Engineer: The target is a DUF1236 domain-containing protein from Hyphomicrobiales: MKEVHVAPVKEVDFTVSVGMTIPKKVRLERLPPRVVKIVPQYKGYRFFILADGRIVIVDPDALTIVYIIEA

The starting antibody Fv, numbered sequentially along its heavy (HC) and light (LC) chains, is: VH: QVQLVQSGAEVKKPGSSVKVSCKASGYTFRTHYMSWVRQAPGQGLEWMGRILPILESTNYAQKFQGRVTITADKSTSTAYMELSSLRSEDTAVYYCAREYNTPLLRGIMDYWGQGTTVTVSS VL: QSVLTQPPSASGTPGQRVTISCSGSSSNIGDDSVNWYQQLPGTAPKLLIYDNNKRPRGVPDRFSGSKSGTSASLAISGLQSEDEADYYCAAYDDSDETSVFGGGIKLTVL

The predicted pose of the binder on its target:
Amino acid sequence: MKEVHVAPVKEVDFTVSVGMTIPKKVRLERLPPRVVKIVPQYKGYRFFILADGRIVIVDPDALTIVYIIEA
Amino acid sequence: QVQLVQSGAEVKKPGSSVKVSCKASGYTFRTHYMSWVRQAPGQGLEWMGRILPILESTNYAQKFQGRVTITADKSTSTAYMELSSLRSEDTAVYYCAREYNTPLLRGIMDYWGQGTTVTVSS
Amino acid sequence: QSVLTQPPSASGTPGQRVTISCSGSSSNIGDDSVNWYQQLPGTAPKLLIYDNNKRPRGVPDRFSGSKSGTSASLAISGLQSEDEADYYCAAYDDSDETSVFGGGIKLTVL
Repeated sequence: MKEVHVAPVKEVDFTVSVGMTIPKKVRLERLPPRVVKIVPQYKGYRFFILADGRIVIVDPDALTIVYIIEA
Repeated sequence: QVQLVQSGAEVKKPGSSVKVSCKASGYTFRTHYMSWVRQAPGQGLEWMGRILPILESTNYAQKFQGRVTITADKSTSTAYMELSSLRSEDTAVYYCAREYNTPLLRGIMDYWGQGTTVTVSS
Repeated sequence: QSVLTQPPSASGTPGQRVTISCSGSSSNIGDDSVNWYQQLPGTAPKLLIYDNNKRPRGVPDRFSGSKSGTSASLAISGLQSEDEADYYCAAYDDSDETSVFGGGIKLTVL
């Protein structure tokens, strides 16, 4: 194989479920307007996405998963 | 195997717009970021912006904010970059690149398109 | 102006070890991983190093990376003529959720 290839990497090393605290090293993004329209109660919260399409919403102060939007 | 195939070269007049396409295959397009990077002749790489297709969420470099629009068509696995109000300084090769991201790793542009030359001249 | 700072050029002779530097800030290199790209003339860039020091499959082990604070380095040992290329550092910037590149460094193999 002559192509450059990033080895498979485990996406997360923690449990992804509502109520769980995440490590500080997890990179969080601002909620886009499309997501805010779906879950307006979480305006100002942050998120990350998994390769399976789950959108995981996080309280940025508590570093706690508050909601998961299924793909 | 991952492939990113871009649209062909374009010659444009100042003040017009250009829209470059990037058709992806070999991976799940809708859940991966796609970045656009340009390179003027003899110059370095310049990141323009990115899109996450499933959310249609975009981030743009401040330099291009207001002139660049990045979109995606999930049904055709194709990303687009449109640059408006073209100037001679926009003459460059424009690349799409898949941005491999996990919650723990960001910004890894592991696969690149072949590039699209855009020439802006009167 | 590039967000990440690299010297404009470097040179070495075959068999030597050369080190290419990259300087950034707390919001990019300080908080995030550094990635490196090689661009041969007339070609698209190719991922060379990711996550500071990891090599993708297909990249020779004579290429290595490191990071300290807000600075990063790419080292090429056993320099070869085909290593003559432009090299770019890059990082995600947490402050504005963008990606940023260095200005690039032209490596000449004498």

Analyst: All structures and binding effects here come from computation, not measurement.

Engineer: HC P103, in CDR-H3, touches target E11, V12, F48 and L50 and shares a backbone hydrogen bond with R27. Does HC P103R improve complementarity?

Analyst: No, predicted binding worsens, so the starting design remains the template. The mutant has no reliable pose, but arginine may be too long for this largely hydrophobic site.

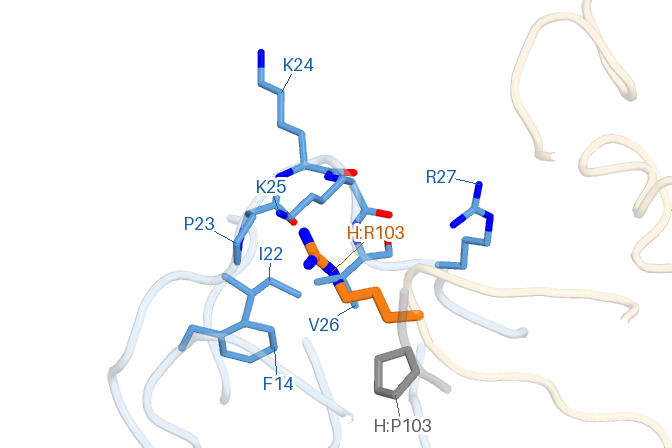
HC P103R is overlaid on the template's pose near target F14, V26 and R27, with the old side chain gray, the new one orange and target residues blue. Throughout, dashed lines are the polar contacts of just the one model drawn; only those that persist from model to model count as bonds in the text.

Engineer: HC L55, in CDR-H2, rests against target P32, V35, F47 and I55. Is HC L55Y better, worse or the same for binding?

Analyst: Worse, by prediction. Its placement is uncertain, though a larger ring with a polar tip plausibly fits this nonpolar patch less well than leucine.

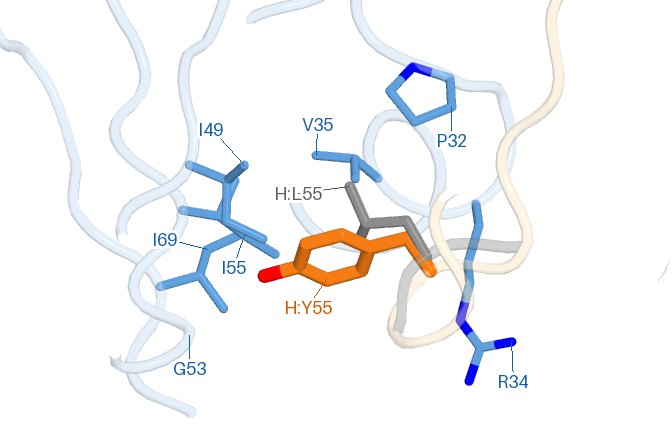
HC L55Y is overlaid on the template's pose near target P32, V35 and I55.

Engineer: HC L104, in CDR-H3, contacts target K25 and V26. How does HC L104Y change affinity?

Analyst: Predicted affinity rises greatly, and this becomes the template. Tyrosine keeps those contacts and reaches target V12 and F14, probably covering more hydrophobic surface. HC Y100 also gains hydrogen bonds to the backbone of target A7 and V9, although some contacts elsewhere are lost.

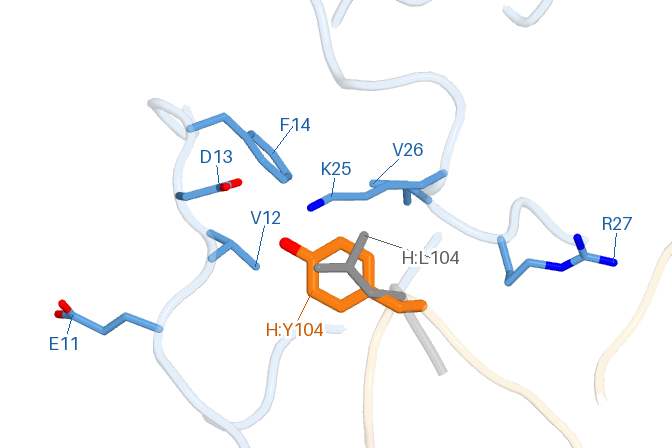
HC L104Y is shown with target V12, F14, K25 and V26.

Engineer: HC E56, in CDR-H2, lies against target R34 and forms a salt bridge with it. With HC E56D, does the binder become less sticky?

Analyst: No, it is predicted to be about equally sticky, and the template keeps glutamate. Aspartate preserves both interactions, suggesting that a shorter acid reaches well enough.

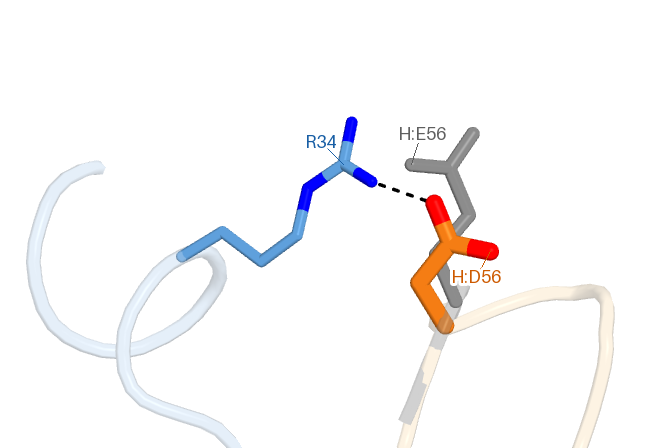
HC E56D is shown with target R34.

Engineer: HC S57, in CDR-H2, sits against target P32. Estimate whether HC S57G improves, impairs or maintains binding.

Analyst: It improves modelled binding and joins the template. Glycine only grazes target P32, and LC K46 loses contact with target M1, so the contacts don't explain the gain. Glycine may allow a more comfortable loop conformation.

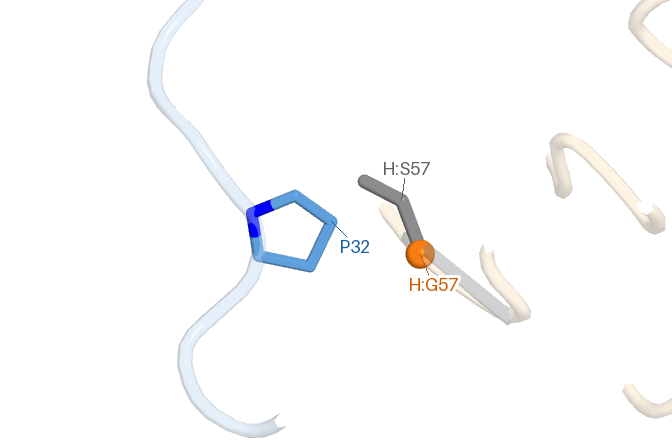
HC S57G is shown with target P32.

Engineer: HC E56 still pairs with target R34. Does HC E56Y improve the fit at the interface?

Analyst: No, computed binding worsens. Tyrosine touches target R34 but cannot form the salt bridge. Since aspartate is tolerated, negative charge appears to be what counts here.

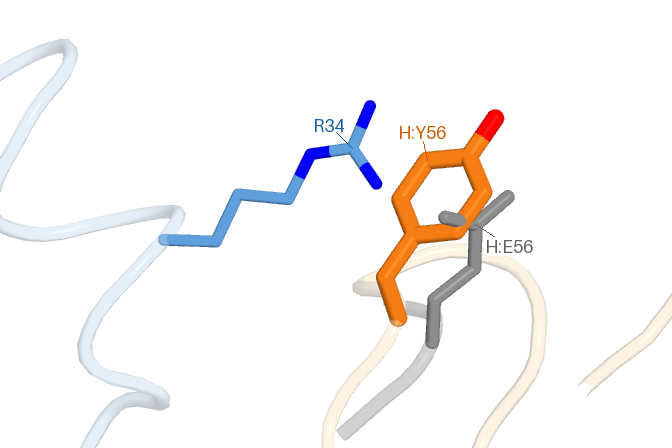
HC E56Y is shown with target R34.

Engineer: HC I54, in CDR-H2, contacts target I55. Does HC I54W bind better than the template, worse or the same?

Analyst: Far worse, in the prediction. Tryptophan still touches target I55, so the contacts offer no clear cause. Its bulk may be hard for the loop to accommodate.

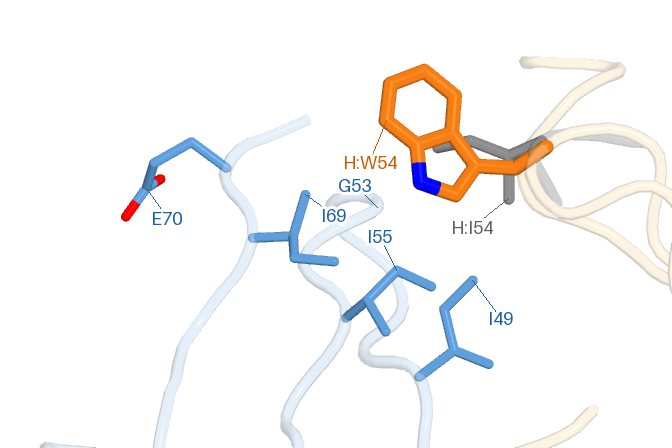
HC I54W is shown with target I49, I55 and I69.

Engineer: LC S95, in CDR-L3, only brushes target R30. What does LC S95E do to affinity?

Analyst: Expected affinity is about unchanged, so serine stays. The new residue hydrogen-bonds to target R30 through its own backbone, which suggests the acidic side chain adds little.

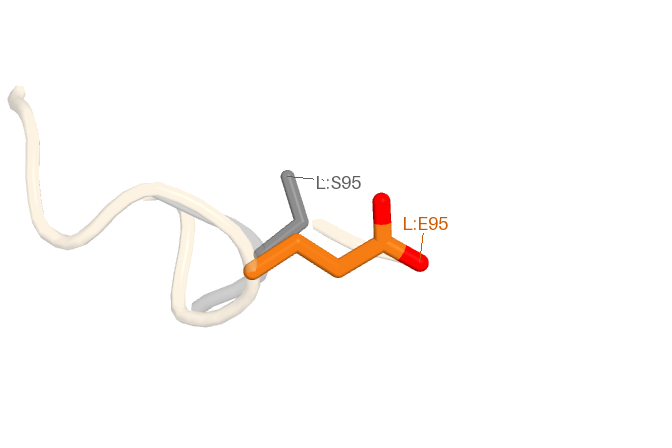
LC S95E is shown with no target residue close enough to draw.

Engineer: HC L55 occupies the patch formed by target P32, V35, F47 and I55. Does HC L55N make the binder less sticky?

Analyst: Yes, far less sticky by prediction, with no dependable pose. Asparagine is near leucine in size but polar. Taken with the tyrosine mutant, this points to a need for a moderately sized hydrophobic side chain.

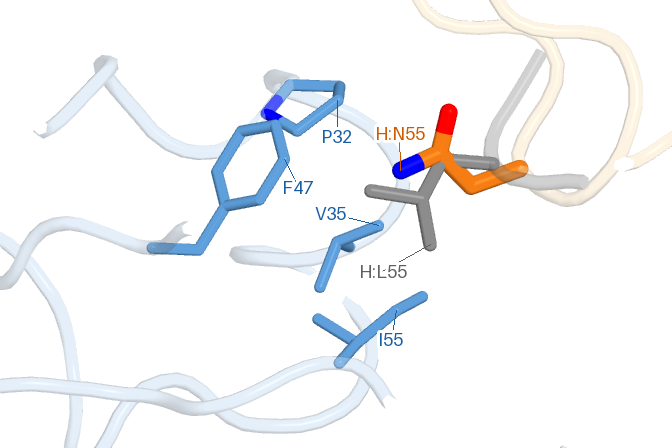
HC L55N is overlaid on the template's pose near target P32, V35, F47 and I55.

Engineer: LC Y92, in CDR-L3, hydrogen-bonds to target E29. Estimate whether LC Y92T improves, impairs or maintains binding.

Analyst: It roughly maintains predicted binding, and the template stands. Threonine makes no lasting target contact, while LC K46 and P56 gain contact with target V4. The lost hydrogen bond seems dispensable.

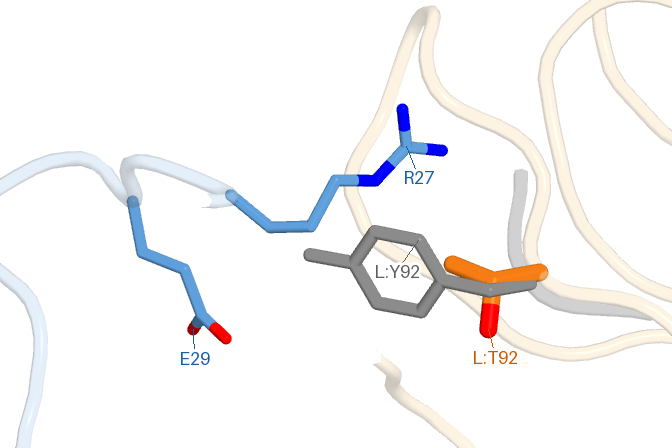
LC Y92T is shown with target R27 and E29.

Engineer: HC L52, in CDR-H2, nestles against target F47 and I49. Does HC L52D improve complementarity?

Analyst: No, predicted binding worsens sharply. No trustworthy pose emerges, but burying a charge against these hydrophobic residues would probably cost it water without supplying a partner.

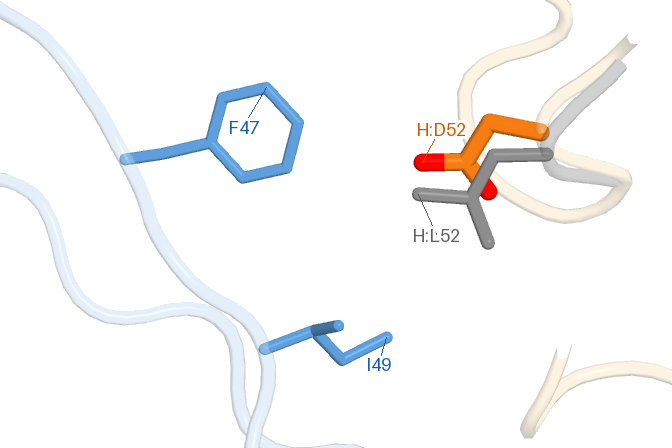
HC L52D is overlaid on the template's pose near target F47 and I49.

Engineer: HC P103 now touches target F48 and keeps its backbone bond to R27. Is HC P103A better, worse or the same?

Analyst: About the same in computed binding, so proline stays. Alanine keeps both interactions and adds a hydrogen bond from its backbone to target E11. Given the arginine result, compactness seems more important than proline's ring.

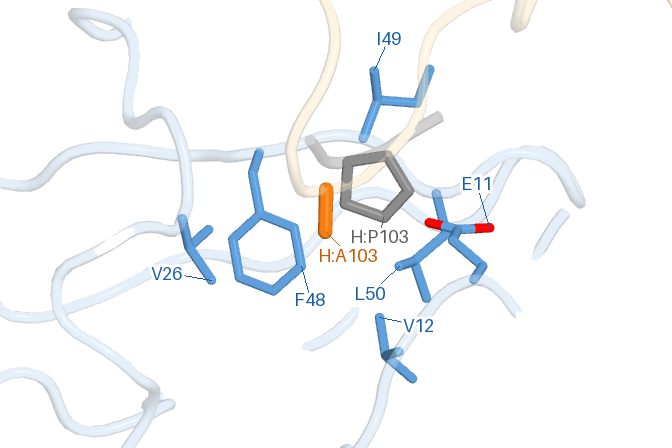
HC P103A is shown with target E11, V12, F48 and L50.

Engineer: HC Y33, in CDR-H1, leans on target E29 and hydrogen-bonds to it. How does HC Y33N change affinity?

Analyst: It lowers predicted affinity. Asparagine holds no consistent target contact, probably because it is too short to span the gap that tyrosine crosses.

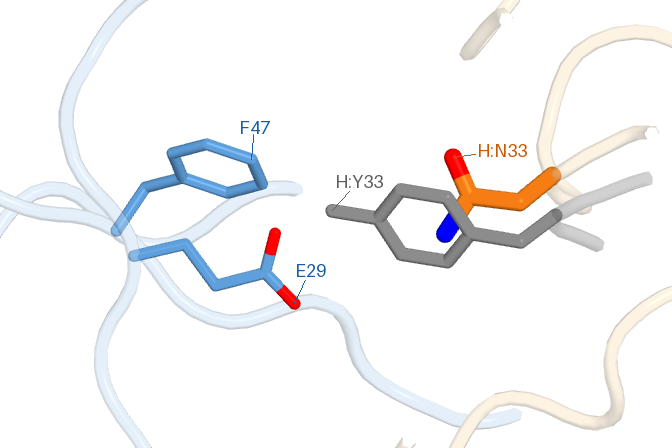
HC Y33N is shown with target E29 and F47.

Engineer: LC E97, in CDR-L3, touches target R30, hydrogen-bonds to its backbone and lies against the similarly charged target E29. Is the binder less sticky with LC E97D?

Analyst: No, modelled stickiness is about equal, and glutamate stays. Aspartate avoids target E29, keeps the R30 contacts and adds a salt bridge there. However, bridges from HC R106 to target E29 and LC D94 to target R27 disappear, so the changes may cancel.

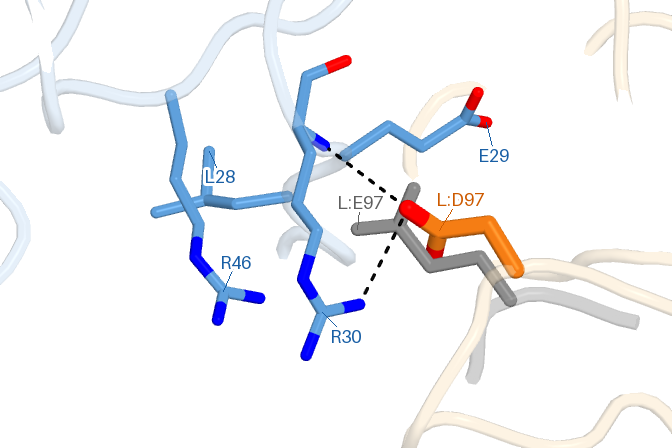
LC E97D is shown with target E29, R30 and R46.

Engineer: HC N101, in CDR-H3, only skims target V9, I49, L50 and A51. Estimate whether HC N101R improves, impairs or maintains binding.

Analyst: It improves predicted binding and enters the template. Arginine lies against target I49 and forms a salt bridge with E29. Its reach and charge apparently outweigh the loss of bridges from HC R106 to target E29 and from LC D32 and D94 to target R27.

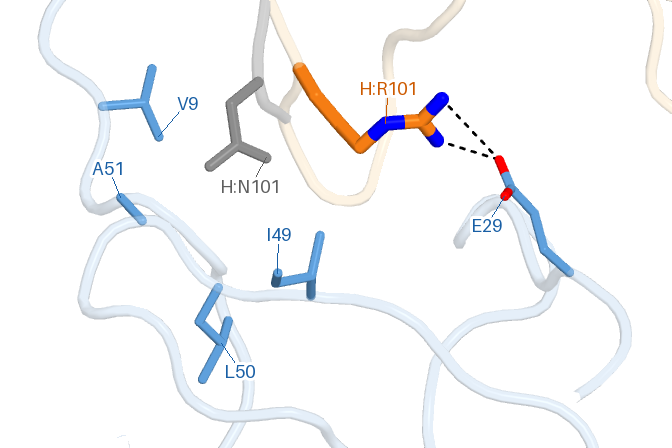
HC N101R is shown with target V9, E29, I49 and A51.

Engineer: HC R106, in CDR-H3, rests on target R27 although both are positive. Does HC R106A improve complementarity?

Analyst: No, computed binding becomes much worse. Alanine still touches target R27, but the HC R101 bridge to target E29 disappears, as do the LC D31 bond to target R27 and the HC P103 contact with target E11. Arginine may organize the surrounding interface, outweighing any repulsion.

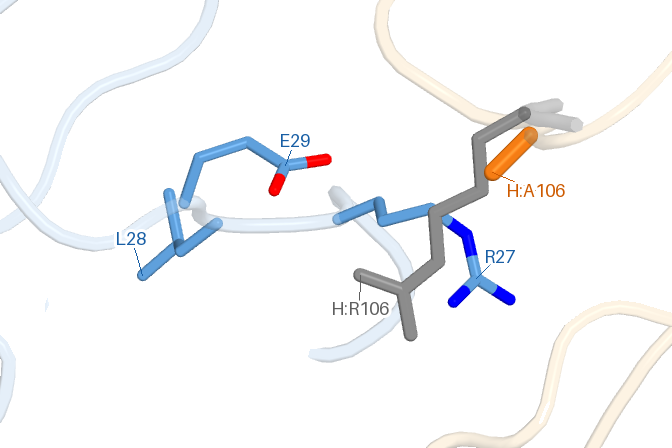
HC R106A is shown with target R27, L28 and E29.

Engineer: LC Y92 now makes only glancing contact with target E29. Is LC Y92F better than the template, worse or the same?

Analyst: Better in predicted binding, and it is carried forward. Phenylalanine has no persistent target contact, but HC Y33 settles against target E29 and I49, and HC R50 replaces HC R101 in bridging to target E29. Some other contacts lapse. Threonine also lacks the phenolic hydroxyl yet brings no gain on an earlier template, so keeping the ring may help support neighboring residues.

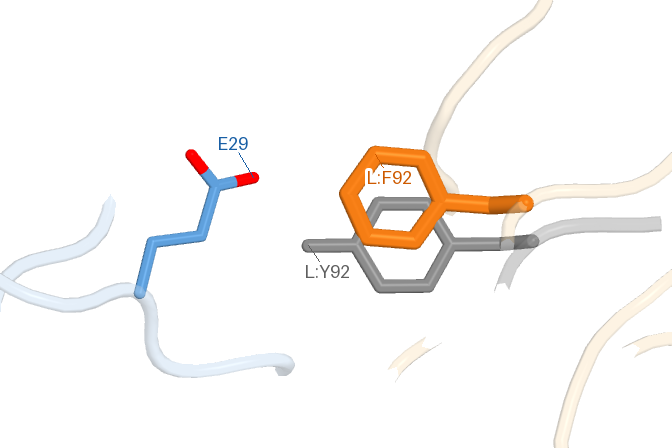
LC Y92F is shown with target E29.

Engineer: LC R57, in CDR-L2, shares a backbone hydrogen bond with target H5. How does LC R57K change affinity?

Analyst: Predicted affinity stays about level, so arginine remains. Lysine keeps that bond and also rests against target H5. A bond between backbones plausibly tolerates such a similar side chain.

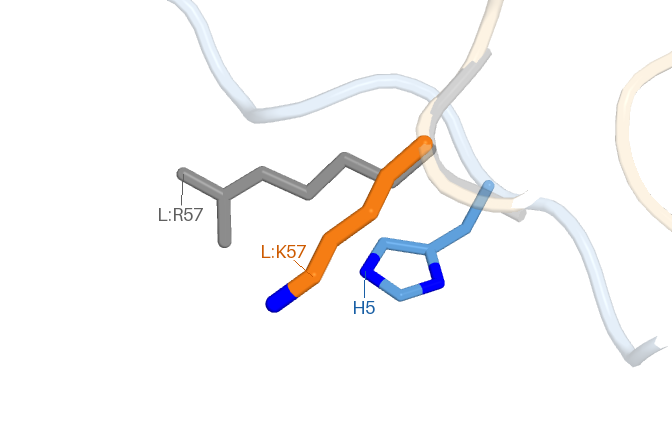
LC R57K is shown with target H5.

Engineer: Which design is best overall?

Analyst: The one carrying HC S57G+N101R+L104Y and LC Y92F, predicted to bind far better than the start, with a confidently modelled interface. Its sequence is: VH: QVQLVQSGAEVKKPGSSVKVSCKASGYTFRTHYMSWVRQAPGQGLEWMGRILPILEGTNYAQKFQGRVTITADKSTSTAYMELSSLRSEDTAVYYCAREYRTPYLRGIMDYWGQGTTVTVSS VL: QSVLTQPPSASGTPGQRVTISCSGSSSNIGDDSVNWYQQLPGTAPKLLIYDNNKRPRGVPDRFSGSKSGTSASLAISGLQSEDEADYYCAAFDDSDETSVFGGGIKLTVL

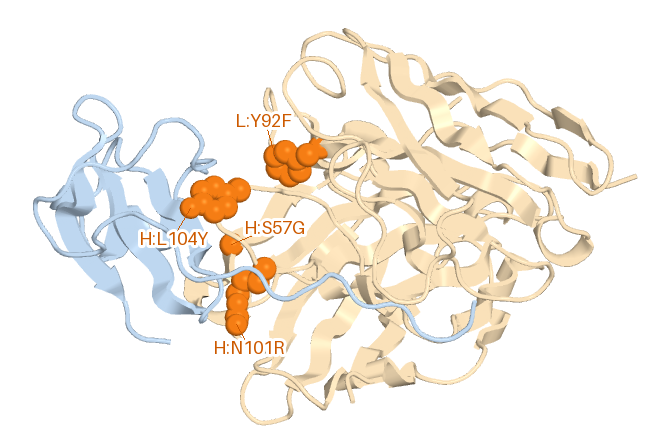
The whole final complex is shown with the target pale blue, the binder pale orange and side chains that differ from the start as orange spheres.

Engineer: What does this target want from a binder?

Analyst: In CDR-H2, the predictions favor aliphatic side chains at HC 52, 54 and 55, facing the hydrophobic surface around target V35, F47, I49 and I55. Beside them, they favor an acid at HC 56 for target R34 and glycine at HC 57.

In CDR-H3, they favor a compact residue at HC 103, tyrosine at HC 104 against target V12, K25 and V26, and arginines at HC 101 and 106. In the best design, HC R101 contacts target I49, D52 and G53 and bonds to the A51 backbone, so its value may lie more in reach than in a particular salt bridge. Near target E29, tyrosine is preferred at HC 33 and phenylalanine at LC 92. The mutations tried at LC 57, 95 and 97 make little difference.

The predictions argue against polar or charged replacements on the hydrophobic patch, large aromatics at HC 54 and 55, arginine at HC 103, and losing the charge at HC 56. They also disfavor shortening HC Y33 or HC R106, even though the latter sits beside a like charge.